The binder, an antibody Fv, covered a mixed surface on a YafQ family toxin from Weissella, part of a type II toxin-antitoxin system. Helices supplied acidic side chains and a methionine, and the neighboring strands and loops added aromatic rings.

Target sequence: MYEIKFSKRFLKDIDNLQFDFNLSQQEIRMAKNEIFDAVDMLAENGTLPAEYFDHELKERPWVGFNEFHVFSDLLVVYFRIDAKQRIRMVRIRNHSNLRQGEE

Starting design: VH: EVQLVQSGAEVKKPGDSLKISCKGSGYTFIAFSIGWVRQKPGKGLEWMGIIDSRTGEIRYSPSSLGQVSISVDKSISTAYLQWSSLKASDTAMYYCARSLWFWDGGRLRLRIVYWGQGTLVTVSS VL: QSVLTQPPSVSAAPGQKVTISCSGSNSNIGSNDVSWYQQLPETAPKLLIYENSKRQSGIPDRFSGSKSGTSATLGITGLQTGDEADYYCGTVDDSIDAYVFGTGTKVTVL

In silico complex, binder last:
Amino acid sequence: MYEIKFSKRFLKDIDNLQFDFNLSQQEIRMAKNEIFDAVDMLAENGTLPAEYFDHELKERPWVGFNEFHVFSDLLVVYFRIDAKQRIRMVRIRNHSNLRQGEE
Amino acid sequence: EVQLVQSGAEVKKPGDSLKISCKGSGYTFIAFSIGWVRQKPGKGLEWMGIIDSRTGEIRYSPSSLGQVSISVDKSISTAYLQWSSLKASDTAMYYCARSLWFWDGGRLRLRIVYWGQGTLVTVSS
Amino acid sequence: QSVLTQPPSVSAAPGQKVTISCSGSNSNIGSNDVSWYQQLPETAPKLLIYENSKRQSGIPDRFSGSKSGTSATLGITGLQTGDEADYYCGTVDDSIDAYVFGTGTKVTVL
């Protein structure tokens, strides 16, 4: 079982879903539920089912991080330390802004 | 439990219209896409296209474009495959499949994970 | 037609190993992740392998996948009568921006 840590920025991204994605209020609730269901699966199993497209990122700024998908363009970025069974939830991005900024 | 339940078998004549359905349950329907795959008698699998259940965005295979219509009614968690005029060559098993697809830097990403039971369509002259 | 070529059939005795090849090009297998599907007689396909070598949940470890260059391979060890089925590879083809399946391979358990 993995210990999950939520970064301050990840929690802010959750609060900003409506502004960062073109979603209705119902869709925002569904997205949050799907995100946290996926986090629960990561905590329990350390892995996600195939449909989430969970994979390691190979390009800056995210080399060594993982991402999975909720909807086609809602990307959840996280970092894993398997030796400590720890996962840190980092950001929620879309494909157009995934690599923007100097973070 | 994820389930995709398709409408029943169809026996049609050339020129008939037809709309077959695929109802998803046990998951957040708008979070994933529905793809369609056909299998002609004694032949392999042929991907026909896919629809984003939330946005309605569609990608057709080159052979299916202009030949069939894919649609979704997200209020009842149902995707459809539709012909305006069937041909005898449309005789096949049609599968819907829960998938995820997106464009990443101009490249198509697509994964097919769960399959419906299939709908047999027979078009006899 | 499919752009991914598989042998039409392979066969072996129970307990033996079979391998199924899937030959493509740079625009499909060479650039994209490969999945493998099992279709038991009179049933819908099911996902076995995704991302070239990852097993879907519930798939035993005697099923394995690999990719090299423009070719992919499905391996089945400890062959059982219940493995008698058609097997398909699949991937995205960048040249047509569509999903493509292989020609299919029938596995027969002798």

Every structure and outcome here was predicted computationally, and none was tested experimentally. Residues are numbered sequentially along each chain, without an antibody numbering scheme. Binder residues are labelled heavy-chain or light-chain, and all others belong to the target. Each variant was compared with the parent sequence, the best design up to that point.

## Variant 1: heavy-chain 30 and light-chain 50

Heavy-chain I30→L with light-chain Y50→K was a probable impairment of predicted binding. In CDR-H1, the isoleucine had touched target E27, M30 and F71, whereas leucine reached only M30. The framework lysine lay against A50, as the tyrosine had. A salt bridge from heavy-chain framework K74 to E27 also disappeared. Leucine's different branching may have fitted less well, but the mutations were not separated.

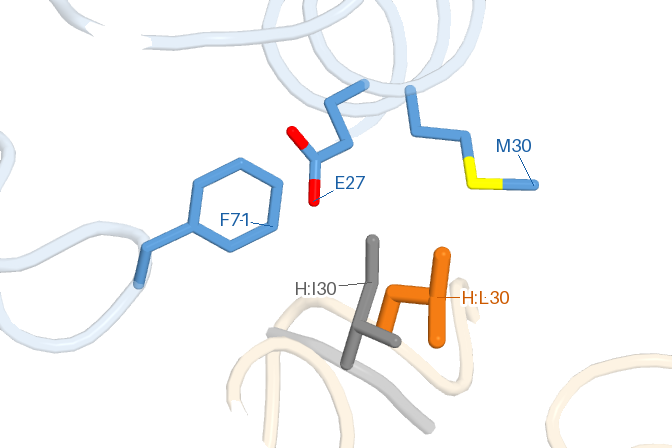
Heavy-chain I30→L beside target E27, M30 and F71, with the old side chain gray, the new one orange and target residues blue. Each close-up shows one of several predicted models, with close polar atoms joined by dashes; the description keeps to bonds found in a majority of the models.

## Variant 2: heavy-chain 111

In the presence of heavy-chain R111→Q, modelled binding appeared diminished. This CDR-H3 arginine had rested on target A50 and F53 and hydrogen-bonded to the A50 backbone. Glutamine kept only F53, probably because it was too short to do both jobs.

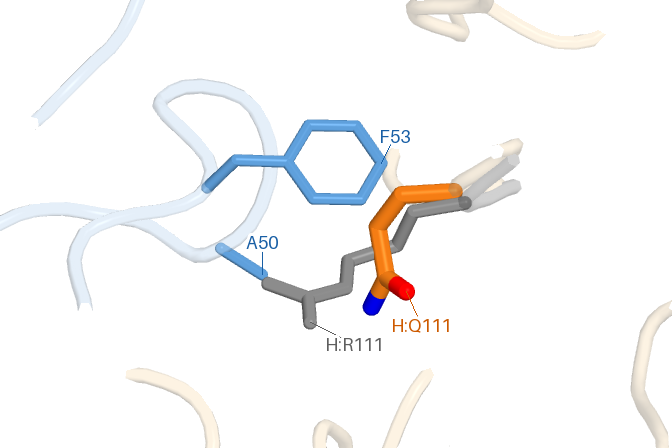
Heavy-chain R111→Q with target A50 and F53.

## Variant 3: heavy-chain 28

For the heavy-chain T28→R variant, predicted affinity rose. The CDR-H1 threonine had touched target M30 and hydrogen-bonded to E34. Arginine kept M30, reached N33 and formed salt bridges with E34 and D37. A long, positive side chain apparently suited these acids, which lay a helical turn apart. The mutation was carried forward.

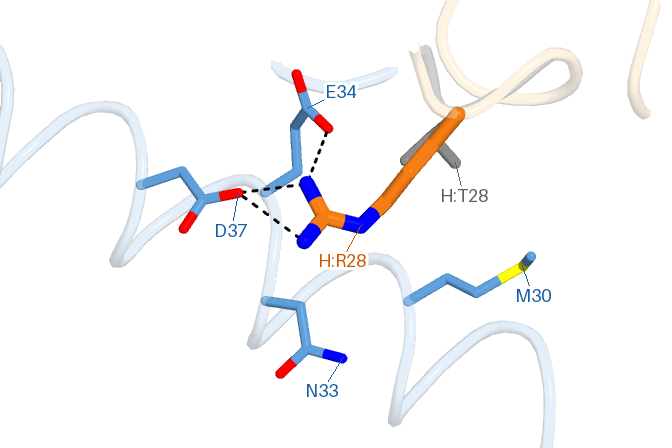
Heavy-chain T28→R with target M30, N33, E34 and D37.

## Variant 4: heavy-chain 28 and 30

Heavy-chain R28→K with I30→L came out as a probable setback for computed binding. Lysine still paired with target D37 and touched N33 and E34, but lost the E34 salt bridge and the M30 contact. Leucine again let go of F71. Either loss could have mattered, since both mutations preserved the general chemistry while changing the shape.

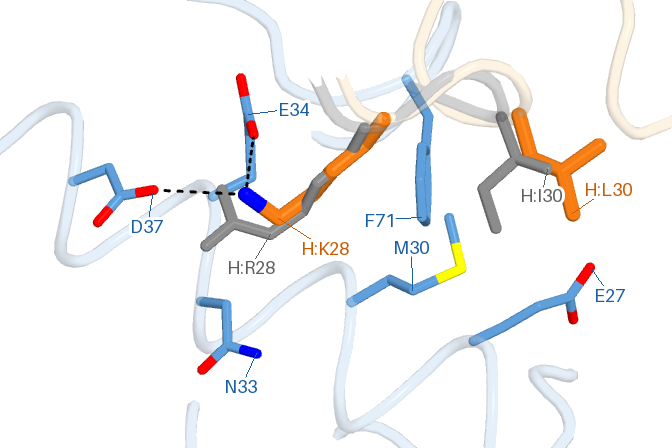
Heavy-chain R28→K and I30→L with target E27, M30, N33, E34, D37 and F71.

## Variant 5: heavy-chain 103

With heavy-chain W103→L, predicted binding appeared unaffected. Both side chains at this CDR-H3 position merely grazed target H95, so the large ring probably had little to contribute. The parent sequence was kept.

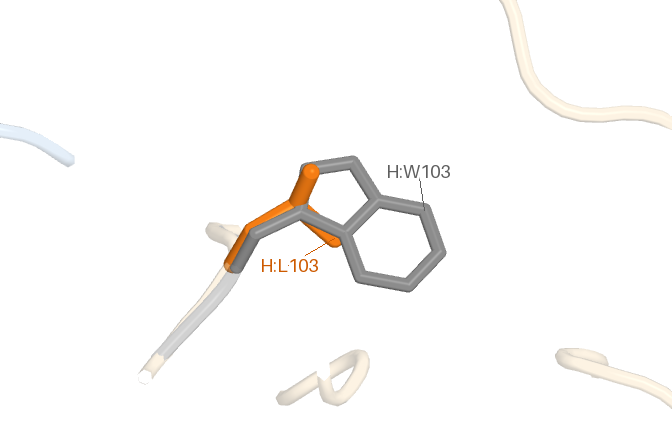
Heavy-chain W103→L, with no target residue near enough to be drawn.

## Variant 6: heavy-chain 100

For heavy-chain L100→A, expected affinity increased. Leucine in CDR-H3 had lain against target F53 and H69, while alanine touched E51 and F53. Heavy-chain R98 stopped packing against E51, and heavy-chain V113 left A50. The contacts did not readily explain the gain, though a smaller side chain may have let the loop settle better. This variant became the parent sequence.

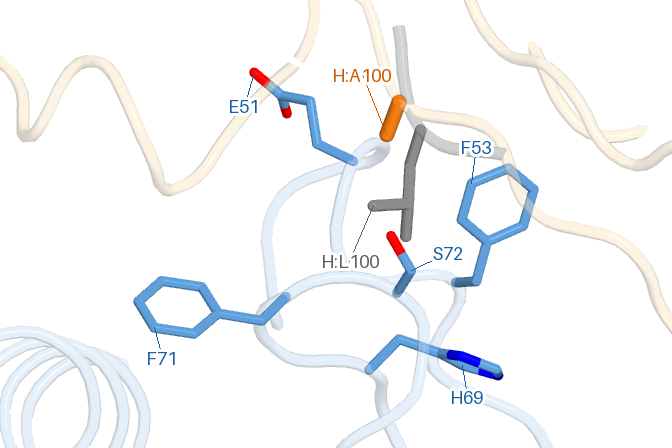
Heavy-chain L100→A with target E51, F53, H69, F71 and S72.

## Variant 7: heavy-chain 102

Heavy-chain F102→H was probably a wash for predicted binding. The CDR-H3 phenylalanine had contacted target F53, H69 and S72, and histidine retained only F53. A smaller, more polar ring thus seemed tolerable despite the lost contacts, but it was not adopted here.

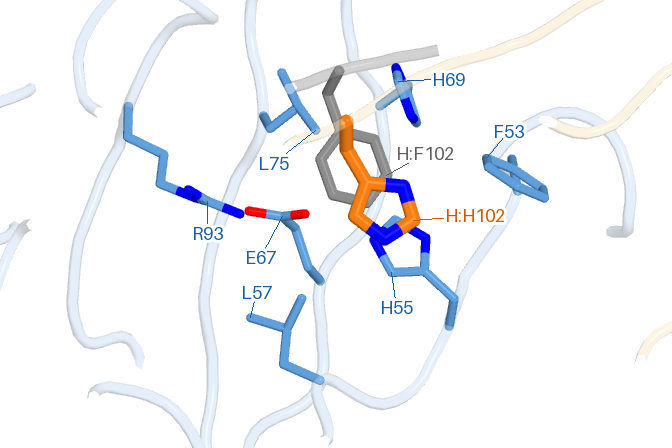
Heavy-chain F102→H, with the old binder laid onto the new pose, near target F53, H55, L57, E67, H69, L75 and R93.

## Variant 8: heavy-chain 31

In the presence of heavy-chain A31→I, modelled binding appeared enhanced. In the parent sequence, this CDR-H1 alanine had touched only target E34. Isoleucine also reached F71, plausibly filling space beside the ring with hydrophobic bulk. Nearby, heavy-chain I30 regained contact with E27, and heavy-chain R54 with L23. The mutation was retained.

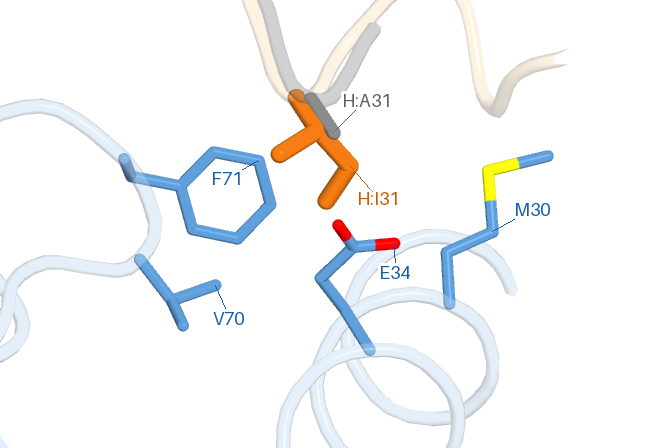
Heavy-chain A31→I with target M30, E34, V70 and F71.

## Variant 9: heavy-chain 28 and 31

For heavy-chain R28→Y with I31→L, predicted affinity fell sharply. The arginine had bridged target E34 and D37, and the isoleucine had leaned on E34 and F71. The variant could not be placed reliably on the target, so its contacts were unknown. Loss of charge, altered branching or both may have been responsible.

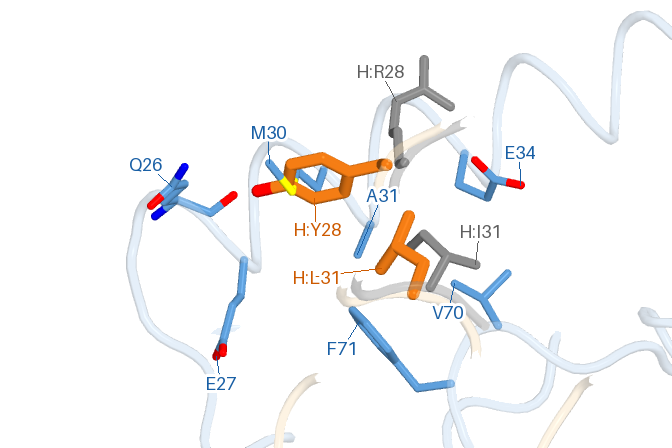
Heavy-chain R28→Y and I31→L, laid onto the earlier design's pose, with target Q26, E27, M30, A31, E34, V70 and F71.

## Variant 10: light-chain 50

Light-chain Y50→F probably made no difference to computed binding. Either ring rested on target A50, which suggested that the hydroxyl was dispensable. Tyrosine stayed in the parent sequence.

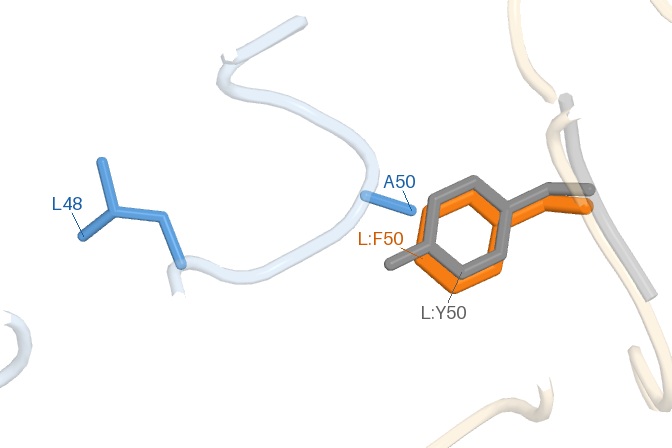
Light-chain Y50→F with target L48 and A50.

## Variant 11: heavy-chain 30

With heavy-chain I30→T, predicted binding appeared weaker. Isoleucine had nestled against target E27, M30 and F71, but threonine only brushed the latter two. Heavy-chain R54 lost L23, and heavy-chain K74 lost its bridge to E27. Threonine shares isoleucine's branching but is shorter and polar, so this patch seemed to need hydrophobic reach.

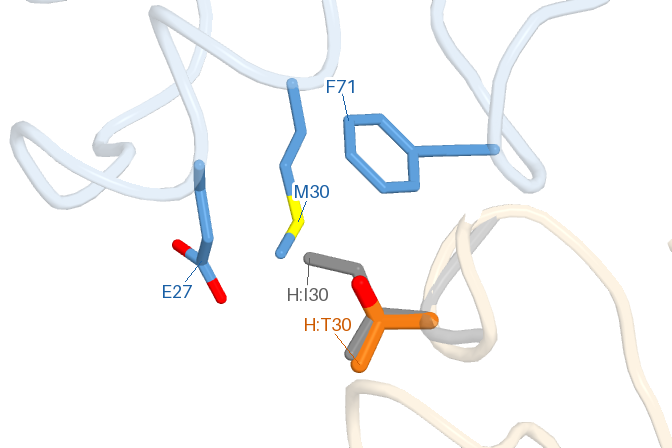
Heavy-chain I30→T with target E27, M30 and F71.

## Variant 12: heavy-chain 32

For the heavy-chain F32→Y variant, expected affinity dropped. The CDR-H1 phenylalanine had packed against target E51 and Y52. Tyrosine kept E51 and gained packing and a hydrogen bond with E34, but left Y52. Heavy-chain R54 also gained a salt bridge to D73. The new polar bonds may not have repaid the cost of accommodating a hydroxyl and losing the aromatic neighbor.

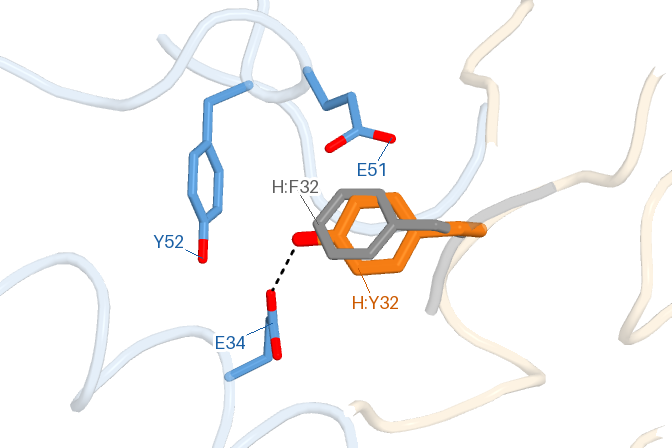
Heavy-chain F32→Y with target E34, E51 and Y52.

## Variant 13: heavy-chain 113 and light-chain 50

Heavy-chain V113→I with light-chain Y50→D was a likely impairment of predicted binding. The CDR-H3 isoleucine touched target E51 as valine had, and aspartate took the tyrosine's place against A50. Other light-chain residues gained contacts with L48 and A50, but heavy-chain R111 lost its hydrogen bond to the A50 backbone. That loss, or an acid placed near target E51, might have explained the result, though neither mutation was tested alone.

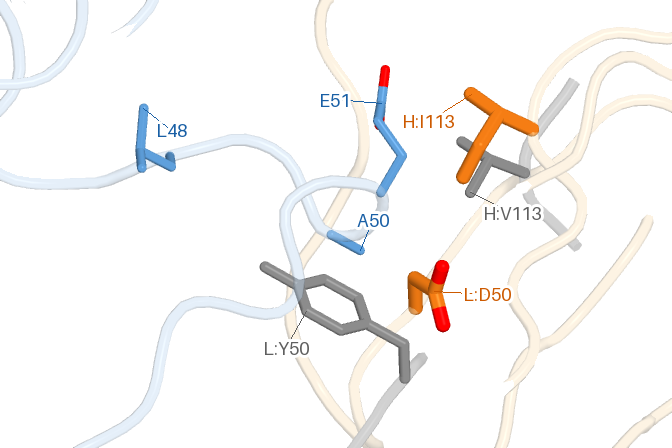
Heavy-chain V113→I and light-chain Y50→D with target L48, A50 and E51.

## Variant 14: heavy-chain 54

In the presence of heavy-chain R54→M, modelled binding appeared reduced. This CDR-H2 arginine had lain along target L23, E27 and F71, forming a salt bridge with E27. Methionine preserved the hydrophobic contacts but lost E27 entirely. Heavy-chain I30 also left F71, and heavy-chain F32 traded Y52 for E34. The position seemed to need a charged tip as well as a long stem.

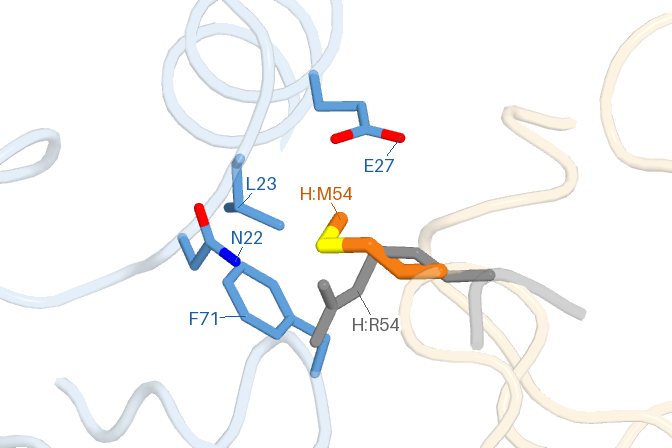
Heavy-chain R54→M with target N22, L23, E27 and F71.

## Variant 15: heavy-chain 32

For heavy-chain F32→T, predicted affinity fell steeply. Where the ring had met target E51 and Y52, threonine made no lasting contact. The binder shifted, and heavy-chain R28 lost M30, N33 and its bridge to D37. The ring may therefore have helped position the rest of CDR-H1.

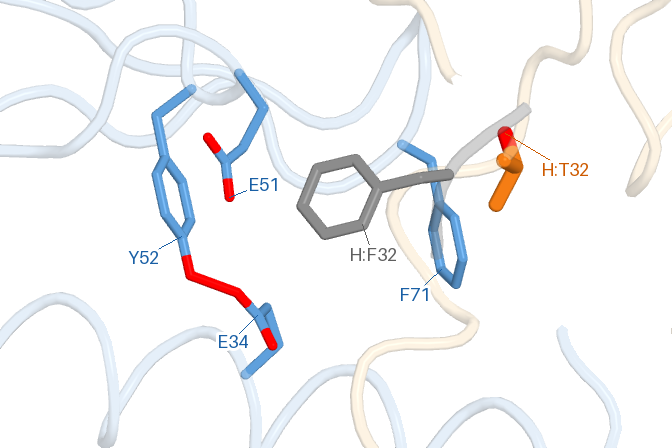
Heavy-chain F32→T with target E34, E51, Y52 and F71.

## Variant 16: heavy-chain 32

Heavy-chain F32→I was probably a severe impairment of computed binding. Isoleucine also failed to replace the ring's contacts with target E51 and Y52. Elsewhere, heavy-chain R28 lost M30, heavy-chain R54 lost L23, and the heavy-chain K74 bridge to E27 broke. Together with the threonine and tyrosine results, this suggested that hydrophobicity alone was insufficient and that the site preferred a flat ring without a hydroxyl.

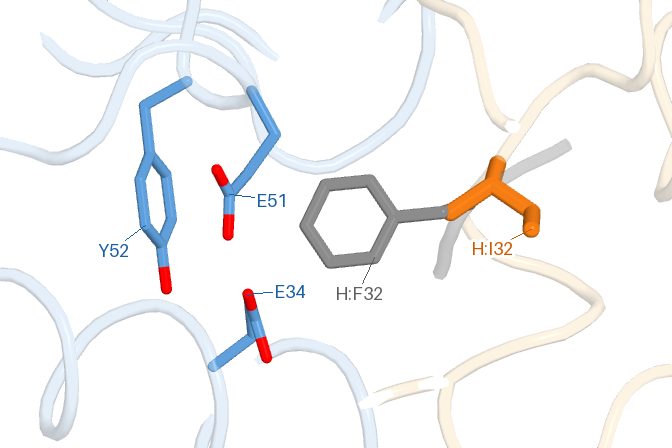
Heavy-chain F32→I with target E34, E51 and Y52.

## Variant 17: heavy-chain 98 and 102

With heavy-chain R98→K and F102→H together, predicted binding appeared stronger. Lysine, at the base of CDR-H3, kept the arginine's salt bridge to target E51 and also packed against that residue. Histidine held F53, H69 and S72 but gave up H95, while heavy-chain F32 gained contact with E34. The histidine mutation alone had been neutral, which hinted at a role for lysine. However, that test used an earlier parent sequence, so the credit remained with the pair. Both were carried forward.

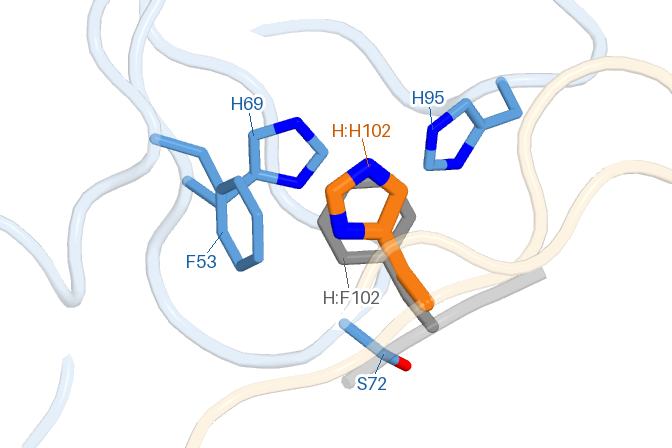
Heavy-chain F102→H with target F53, H69, S72 and H95.

## The resulting design

The best design combined heavy-chain T28→R, A31→I, R98→K, L100→A and F102→H with an unchanged light chain. It was predicted to bind far better than the starting design, and its interface was modelled with confidence.

Final sequence: VH: EVQLVQSGAEVKKPGDSLKISCKGSGYRFIIFSIGWVRQKPGKGLEWMGIIDSRTGEIRYSPSSLGQVSISVDKSISTAYLQWSSLKASDTAMYYCAKSAWHWDGGRLRLRIVYWGQGTLVTVSS VL: QSVLTQPPSVSAAPGQKVTISCSGSNSNIGSNDVSWYQQLPETAPKLLIYENSKRQSGIPDRFSGSKSGTSATLGITGLQTGDEADYYCGTVDDSIDAYVFGTGTKVTVL

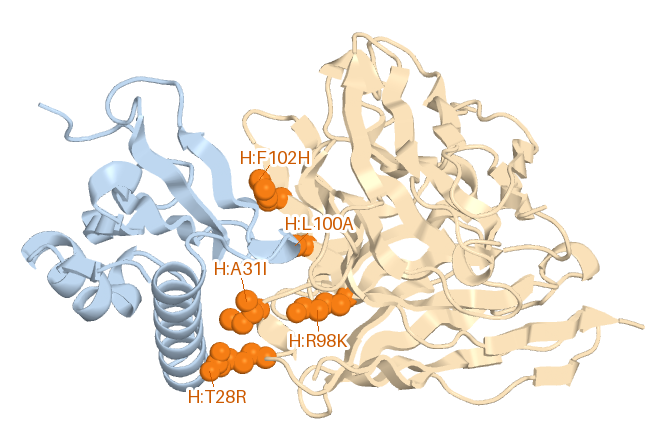
The whole final complex, with the target pale blue, the binder pale orange and side chains that differ from the start as orange spheres.

## What the target wants from a binder

The predictions favored positive side chains facing the target's acids: heavy-chain R28 at E34 and D37, heavy-chain R54 and K74 near E27, and heavy-chain K98 at E51. Between these, they favored isoleucines at heavy-chain 30 and 31 against M30 and F71. Phenylalanine at heavy-chain 32, against E51 and Y52, was preferred to every replacement tried.

Around target F53, the predictions favored a small residue at heavy-chain 100 and an arginine at heavy-chain 111 that could reach the A50 backbone. They accepted phenylalanine or histidine at heavy-chain 102, tryptophan or leucine at heavy-chain 103, and tyrosine or phenylalanine at light-chain 50.

They argued most strongly against removing the ring at heavy-chain 32, and also against adding a hydroxyl to it, putting threonine at heavy-chain 30, or neutralizing heavy-chain 54 or 111. Lysine or tyrosine at heavy-chain 28, leucine at heavy-chain 30 or 31, isoleucine at heavy-chain 113 and a charge at light-chain 50 appeared only in disfavored pairs, so the case against each was less certain.